The target was a BPL/LPL catalytic domain-containing protein from Cryobacterium. Its binding site comprised an exposed β-strand, a neighbouring helix and several loops, and the binder was a 70-residue minibinder. All structures and outcomes here were computed, and none was tested experimentally.

Target sequence: MPEFAGASAAARRLGFDPVIRLAGGRAVAYDQTCLVIDLMAPLALFDNHIAAFDAGAACFRDVLSDLGIDARVGPVPGEYCAGAHSVNARGQVKIVGLAQRAMRRSRLLTACIVLEAPDRLRPVVDAVYSAMKLDWSRESLGSVRDEGVQGSLDEVVHELVTGLQQRHAAWALPQKTIVDGVLA

Starting binder: MSKKAKVFHFLHDFDEDSDFIPLSKEEFEKFLNGELEFDDPEKNEMVKRAKEVIDSDDDEDEYIFDEDEN

A model of the two together, with the target as the first chain:
Amino acid sequence: MPEFAGASAAARRLGFDPVIRLAGGRAVAYDQTCLVIDLMAPLALFDNHIAAFDAGAACFRDVLSDLGIDARVGPVPGEYCAGAHSVNARGQVKIVGLAQRAMRRSRLLTACIVLEAPDRLRPVVDAVYSAMKLDWSRESLGSVRDEGVQGSLDEVVHELVTGLQQRHAAWALPQKTIVDGVLA
Amino acid sequence: MSKKAKVFHFLHDFDEDSDFIPLSKEEFEKFLNGELEFDDPEKNEMVKRAKEVIDSDDDEDEYIFDEDEN
Repeated sequence: MPEFAGASAAARRLGFDPVIRLAGGRAVAYDQTCLVIDLMAPLALFDNHIAAFDAGAACFRDVLSDLGIDARVGPVPGEYCAGAHSVNARGQVKIVGLAQRAMRRSRLLTACIVLEAPDRLRPVVDAVYSAMKLDWSRESLGSVRDEGVQGSLDEVVHELVTGLQQRHAAWALPQKTIVDGVLA
Repeated sequence: MSKKAKVFHFLHDFDEDSDFIPLSKEEFEKFLNGELEFDDPEKNEMVKRAKEVIDSDDDEDEYIFDEDEN
């Protein structure tokens, strides 16, 4: 895609490596202020891609809520890569973006979690979106840190990965366990 | 220290009764190369099943869903 080539060049000019998520989607640039989570599973674990997004978004929302964030599923006005399954804080700032790749036998759900200092990412997203001729609002980008989570980046990552592992077990259960509208 | 994002891969064992295991970036690279081994035989069977499925998948018939594509 010509627009992607331009976005990739813009990211490189700003000193970021352009990253195509394994699950596809729009080009995104990541640095040490982000955590990327890839969930690889059987295609049939969910009935369809919307069910997988629902479950994944709920899992990330719940993990963030455990850290004290007012986490919700849903888009915020002006966010980059807008979608119904973004995870936001307070309905105002995007913290987690999701994408999905469904293959013949497997499904990849990928998430990018902004941990801190979203000001570092804003110029890069601006350059990428300008190259693709798309609009976004810089104020829509948030972070785990801005919502009050303390600790080093390594400590925050550890808490997030541990929380995902504890809650991901519910995501790993087969859908045919139909009484699990009540987990816990 | 690191200037790149941290990446964790949660790998399902492709069995209905199993859970996910988290893999670091380095462990995932070993997984892709067929070099990942654990002391736990059950984890090694999980890795083997997942590798067989993932290696056999056909990228040309894939569907990509962005969060803004629903």

The binder's first strand paired with the target strand from C34 to M40, and its C-terminal loop ran past target Q100 to A102. Each variant was made from the reference, the best design up to that point, and compared with it.

The first variant was V7L+D66N. Binder V7 had packed against target V36, while D66 only grazed target F53, L98 and nearby residues. The predicted call was reduced binding. No reliable pose emerged, so the contacts could not show which edit was responsible.

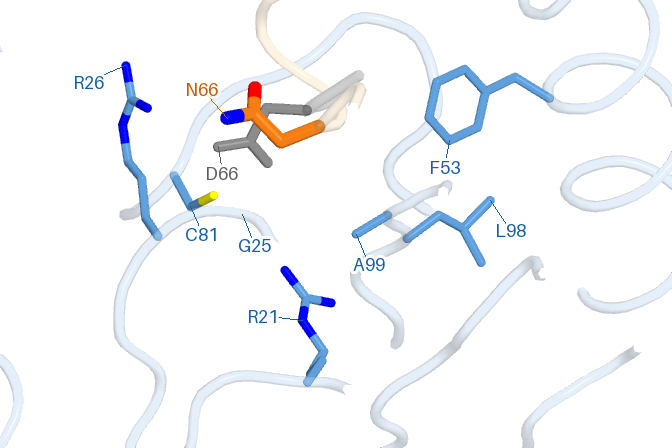
D66N near target F53, C81, L98 and A99, with the old side chain gray, the new one orange and target residues blue. In every panel, a dashed line is a polar contact in that particular model; the description keeps to bonds found in a majority of the models.

In F14Y+F28H, binder F14 had rested on target A41, P42 and S106, and F28 on target M40. In silico, affinity was about unchanged. Y14 hydrogen-bonded to S106 and the A41 backbone, while H28 made no lasting contact. Binder L11 settled onto M40, perhaps offsetting that loss.

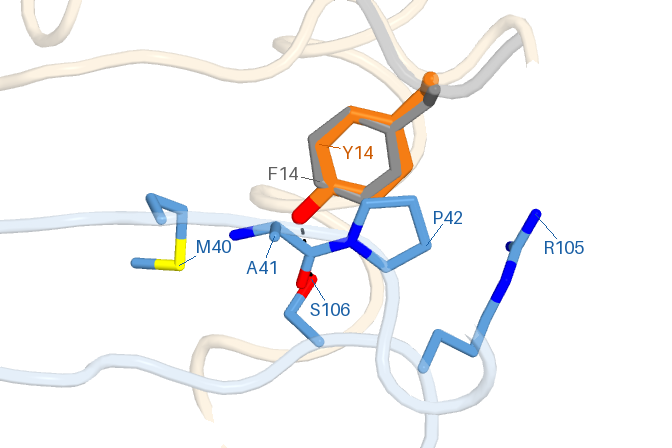
F14Y beside target A41, P42 and S106.

E16K+F65N changed binder E16, which had no stable partner, and F65, which had packed on target H49, F53 and Q100 and shared a backbone hydrogen bond with Q100. The computed verdict was neutral. K16 stayed free, N65 merely brushed target R26, and the salt bridge to target R101 passed from binder E62 to D61. The loop seemed able to trade contacts at little cost.

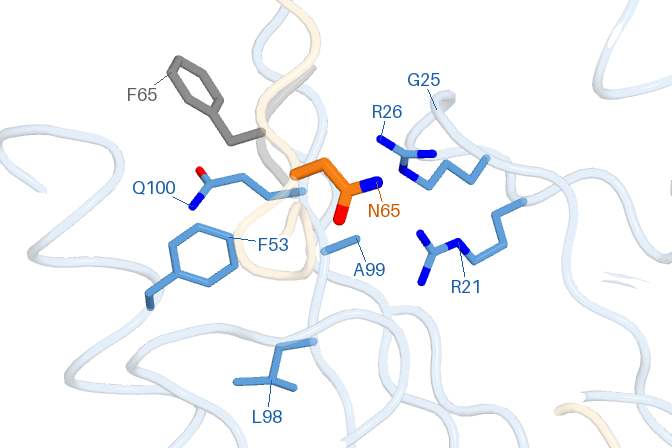
F65N among target R26, F53 and Q100.

Next came F8Q+L11A. Binder F8 had lain against target L35, V157 and V161, its backbone bonded to target V36 and D38, whereas L11 had only skimmed target M40. The model said the interface was greatly weakened, and it could not place the binder with confidence. A polar amide would suit that hydrophobic patch poorly, though shortening L11 may also have mattered.

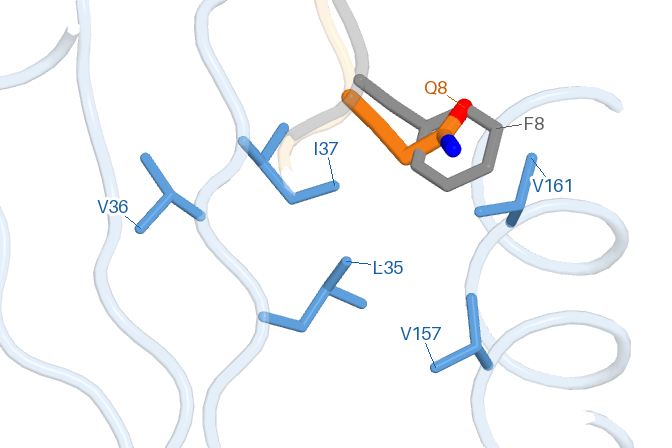
F8Q with target L35, V157 and V161.

F8M+L11K replaced the same residues, F8 on its hydrophobic patch and L11 at the edge of target M40. This appeared to impair predicted binding severely, again leaving no dependable pose. Methionine is nonpolar but lacks the ring's broad, rigid face. Either that or the new charge at position 11 could have been responsible.

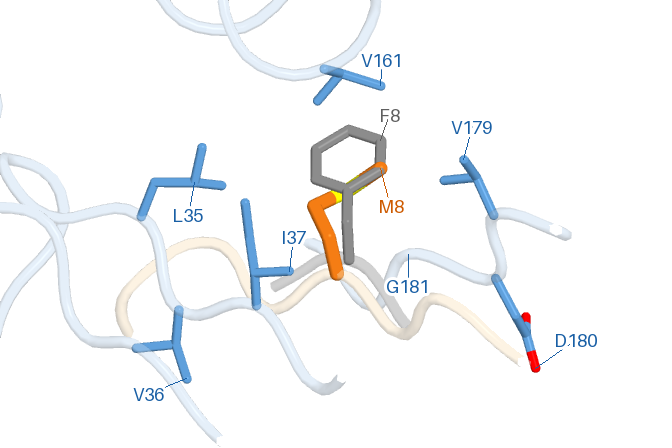
F8M with target L35, V36, I37 and V161.

S18G stood alone, at a binder loop position that had just reached target A172. The prediction was enhanced binding, and this variant became the reference. G18 made no persistent contact and binder F28 left target M40, so the contacts did not explain the gain. Glycine may have eased the turn between the binder's strands.

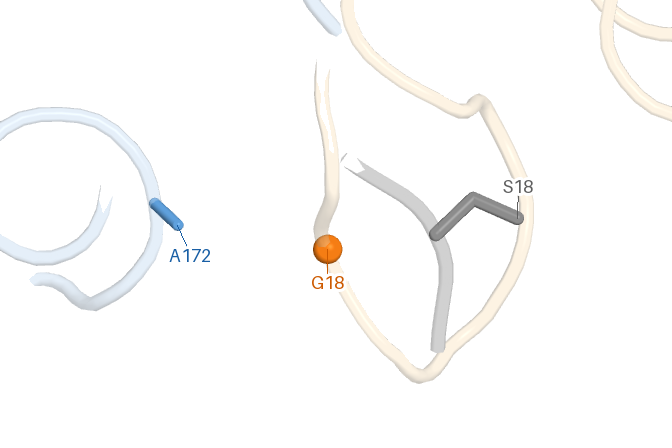
S18G near target A172.

H9Y+H12F replaced binder H9, which had packed on and hydrogen-bonded to target D38, and H12, which had rested on target A41, P42 and L45. Computed affinity rose, and both edits were carried forward. Y9 kept the packing on D38 without the hydrogen bond. F12 retained the backbone bond to target M40 and spread across target L39, M40, A41, L45 and W171. That largely nonpolar surface plausibly suited phenylalanine better than histidine, although neither edit was tried alone.

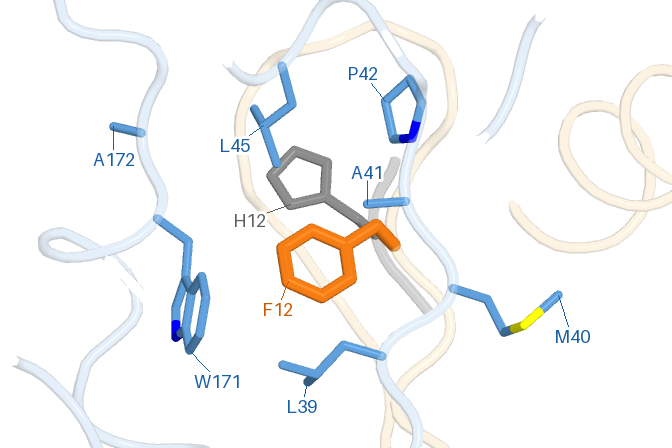
H12F among target L39, A41, L45 and W171.

In F10T+G18V, binder F10 had packed on target L39, V161, L164 and Q165, and G18 now lay loosely near target H168 and W171. The modelled verdict was strongly unfavorable, with no credible pose. Threonine was probably too short and polar to fill the space between the target's strand and helix, and a branched valine may also have strained the turn.

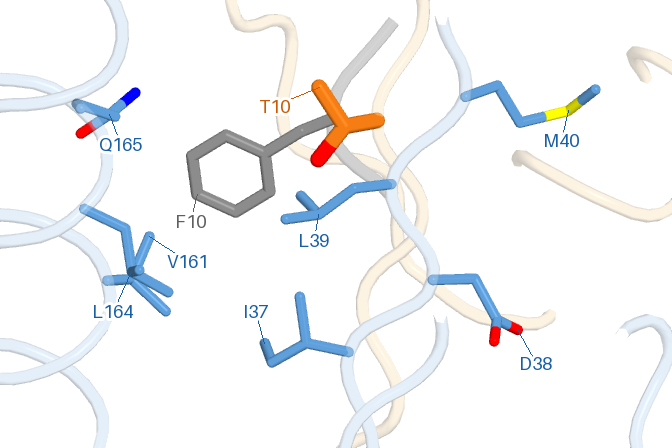
F10T with target L39, V161, L164 and Q165.

N70T altered the binder's last residue, which had hardly met target A82. The model left the interface about as strong as before. T70 only brushed target H49, consistent with a loose terminus contributing little.

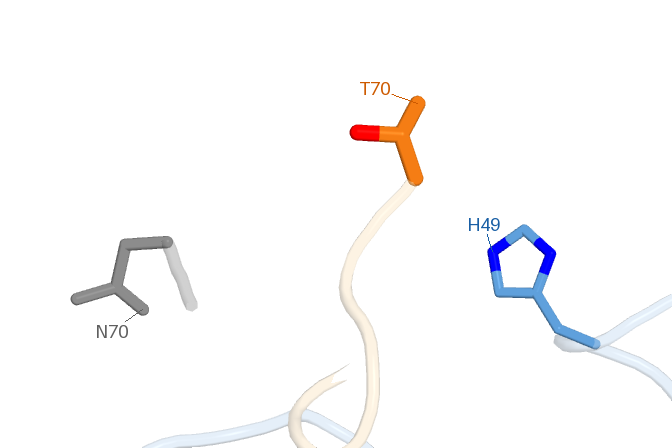
N70T near target H49, with the old binder laid onto the new pose.

P22I+S56E changed binder P22, which had rested on target Q165, and S56, which had hydrogen-bonded to target R105. The pair appeared to improve predicted binding and entered the reference. I22 reached target V161 as well as Q165, and E56 formed a salt bridge with R105, although binder F10 lost V161 and F20 lost target L164. Wider nonpolar cover on the helix, the charge pairing or both could account for the gain.

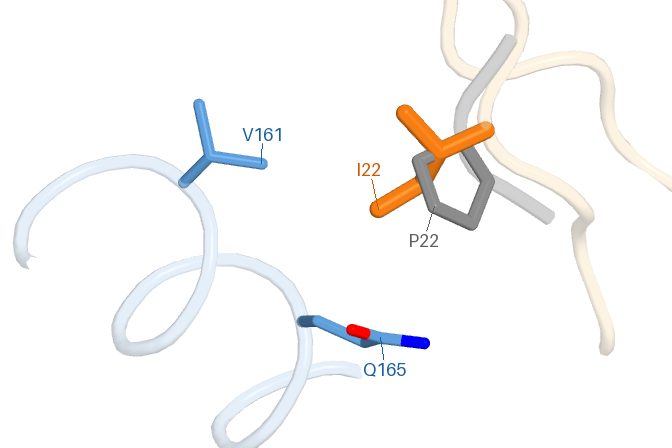
P22I against target V161 and Q165.

F8Y+F20P involved binder F8, still on target L35, V157 and V161, and F20, which had covered target Q165, H168 and W171. The predicted call was no real change. Y8 reproduced the phenylalanine's contacts, suggesting that the patch accepted either ring. P20 held only H168, but binder F10 picked up V161 and Q165 and binder D19 hydrogen-bonded to H168, possibly compensating.

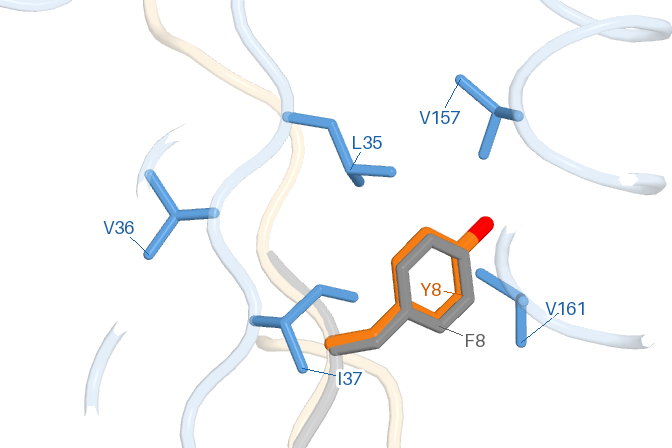
F8Y against target L35, V157 and V161.

In K6I+I64L, binder K6 had formed a salt bridge with target D154, and I64 had skirted target Q100 and R101. In silico, affinity stayed roughly level. I6 packed on target L35 and V157 with backbone bonds to target C34 and V36, and L64 leaned on R101. Nonpolar packing apparently stood in for the salt bridge.

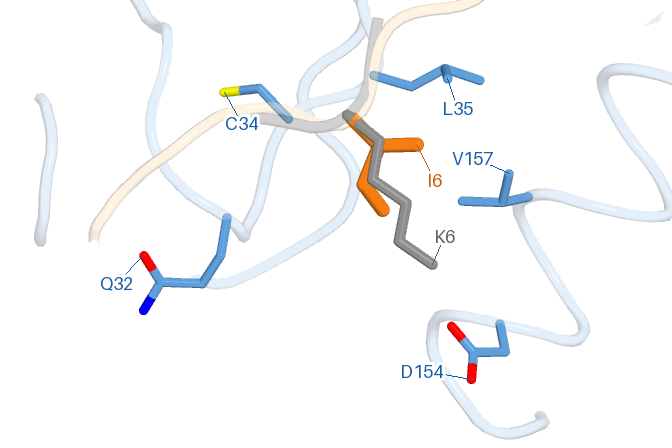
K6I with target L35, D154 and V157.

V53A+I64P changed binder V53, which had packed on target R105, and I64, still at the fringe of target Q100 and R101. The computed verdict was neutral, though the pose shifted. A53 still met R105 and P64 made only glancing contact. Binder Y63 and E67 lost hydrogen bonds to the target backbone, again suggesting that this loop's exact arrangement mattered little.

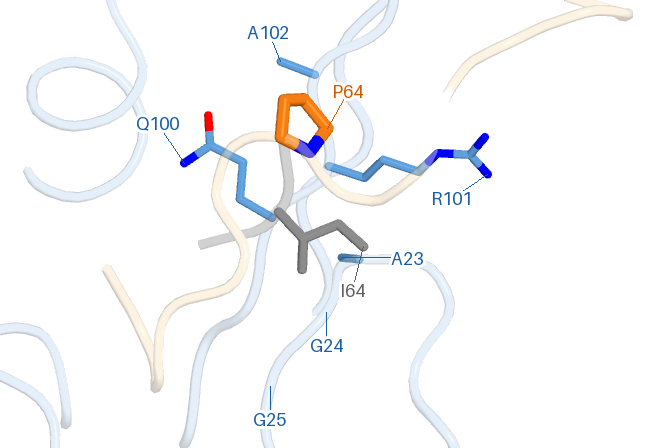
I64P near target Q100, R101 and A102.

F10M+I54L replaced binder F10, then on target I37, L39 and L164, and I54, which had only grazed target M40. The model said the interface was strengthened, and this became the reference. M10 kept those partners and the backbone bonds to target D38 and M40 while also reaching target W171, and L54 packed on M40. A long, flexible nonpolar chain may have fitted the groove where threonine could not, but the gain belonged to the pair.

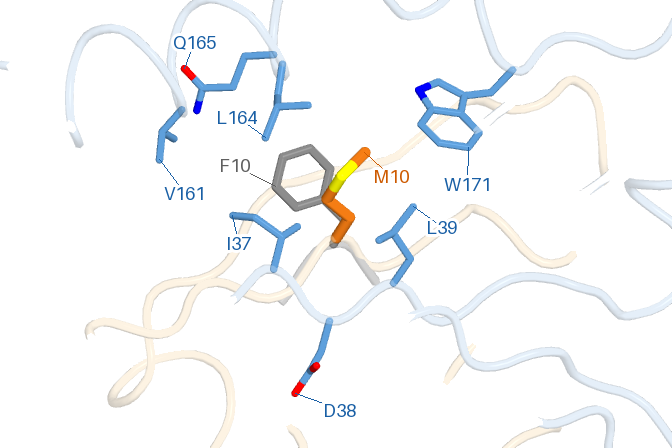
F10M among target I37, L39, L164 and W171.

In L11K+D61N, binder L11 had by now packed on target M40, and D61 on target R104. Predicted binding appeared badly impaired, and no trustworthy pose remained. Both variants containing L11K had fared this way, casting suspicion on a charge beside M40. Removing an acid near the target's arginines could also have contributed.

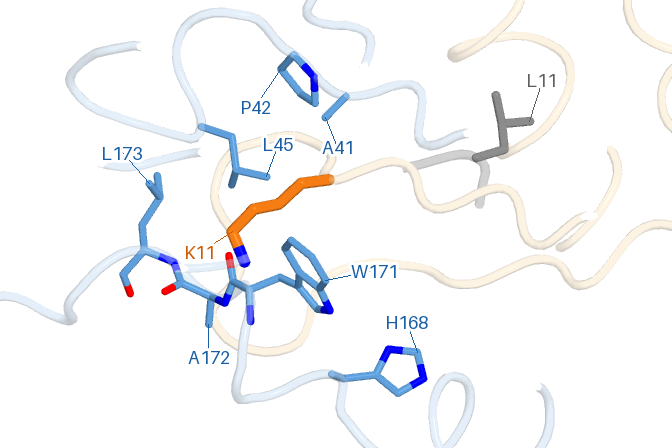
L11K with target A41, P42, L45 and W171, the variant laid onto the earlier design's pose.

The best design overall carried H9Y+F10M+H12F+S18G+P22I+I54L+S56E. It was predicted to bind far better than the start, with a confidently modelled interface.

Final binder: MSKKAKVFYMLFDFDEDGDFIILSKEEFEKFLNGELEFDDPEKNEMVKRAKEVLDEDDDEDEYIFDEDEN

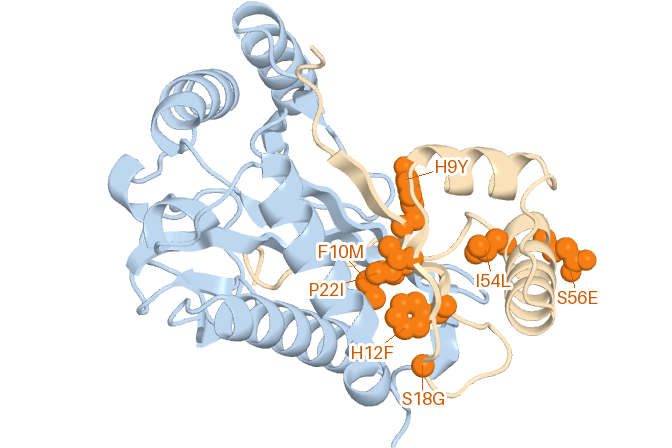
The final complex, with the target pale blue, the binder pale orange and side chains that differ from the start as orange spheres.

The predictions favored a binder strand paired with target C34 to M40 and lined with substantial hydrophobic side chains. That meant an aromatic ring at binder position 8 for target L35, V157 and V161, methionine or phenylalanine at 10 for the groove by target L39 and L164, and phenylalanine at 12 toward target L45 and W171. Binder Y9, L11 and L54 covered target M40, and binder I22 lay on the helix. Glycine was favored at binder position 18, and the acidic binder residues E56 and D57 met target R105.

The changes to avoid, though always seen in pairs, were loss of the ring at binder position 8, a small polar residue at 10, alanine or lysine at 11, valine at 18, and V7L+D66N. Binder positions 6, 14, 16, 64, 65 and 70 accepted the replacements tried with little predicted effect.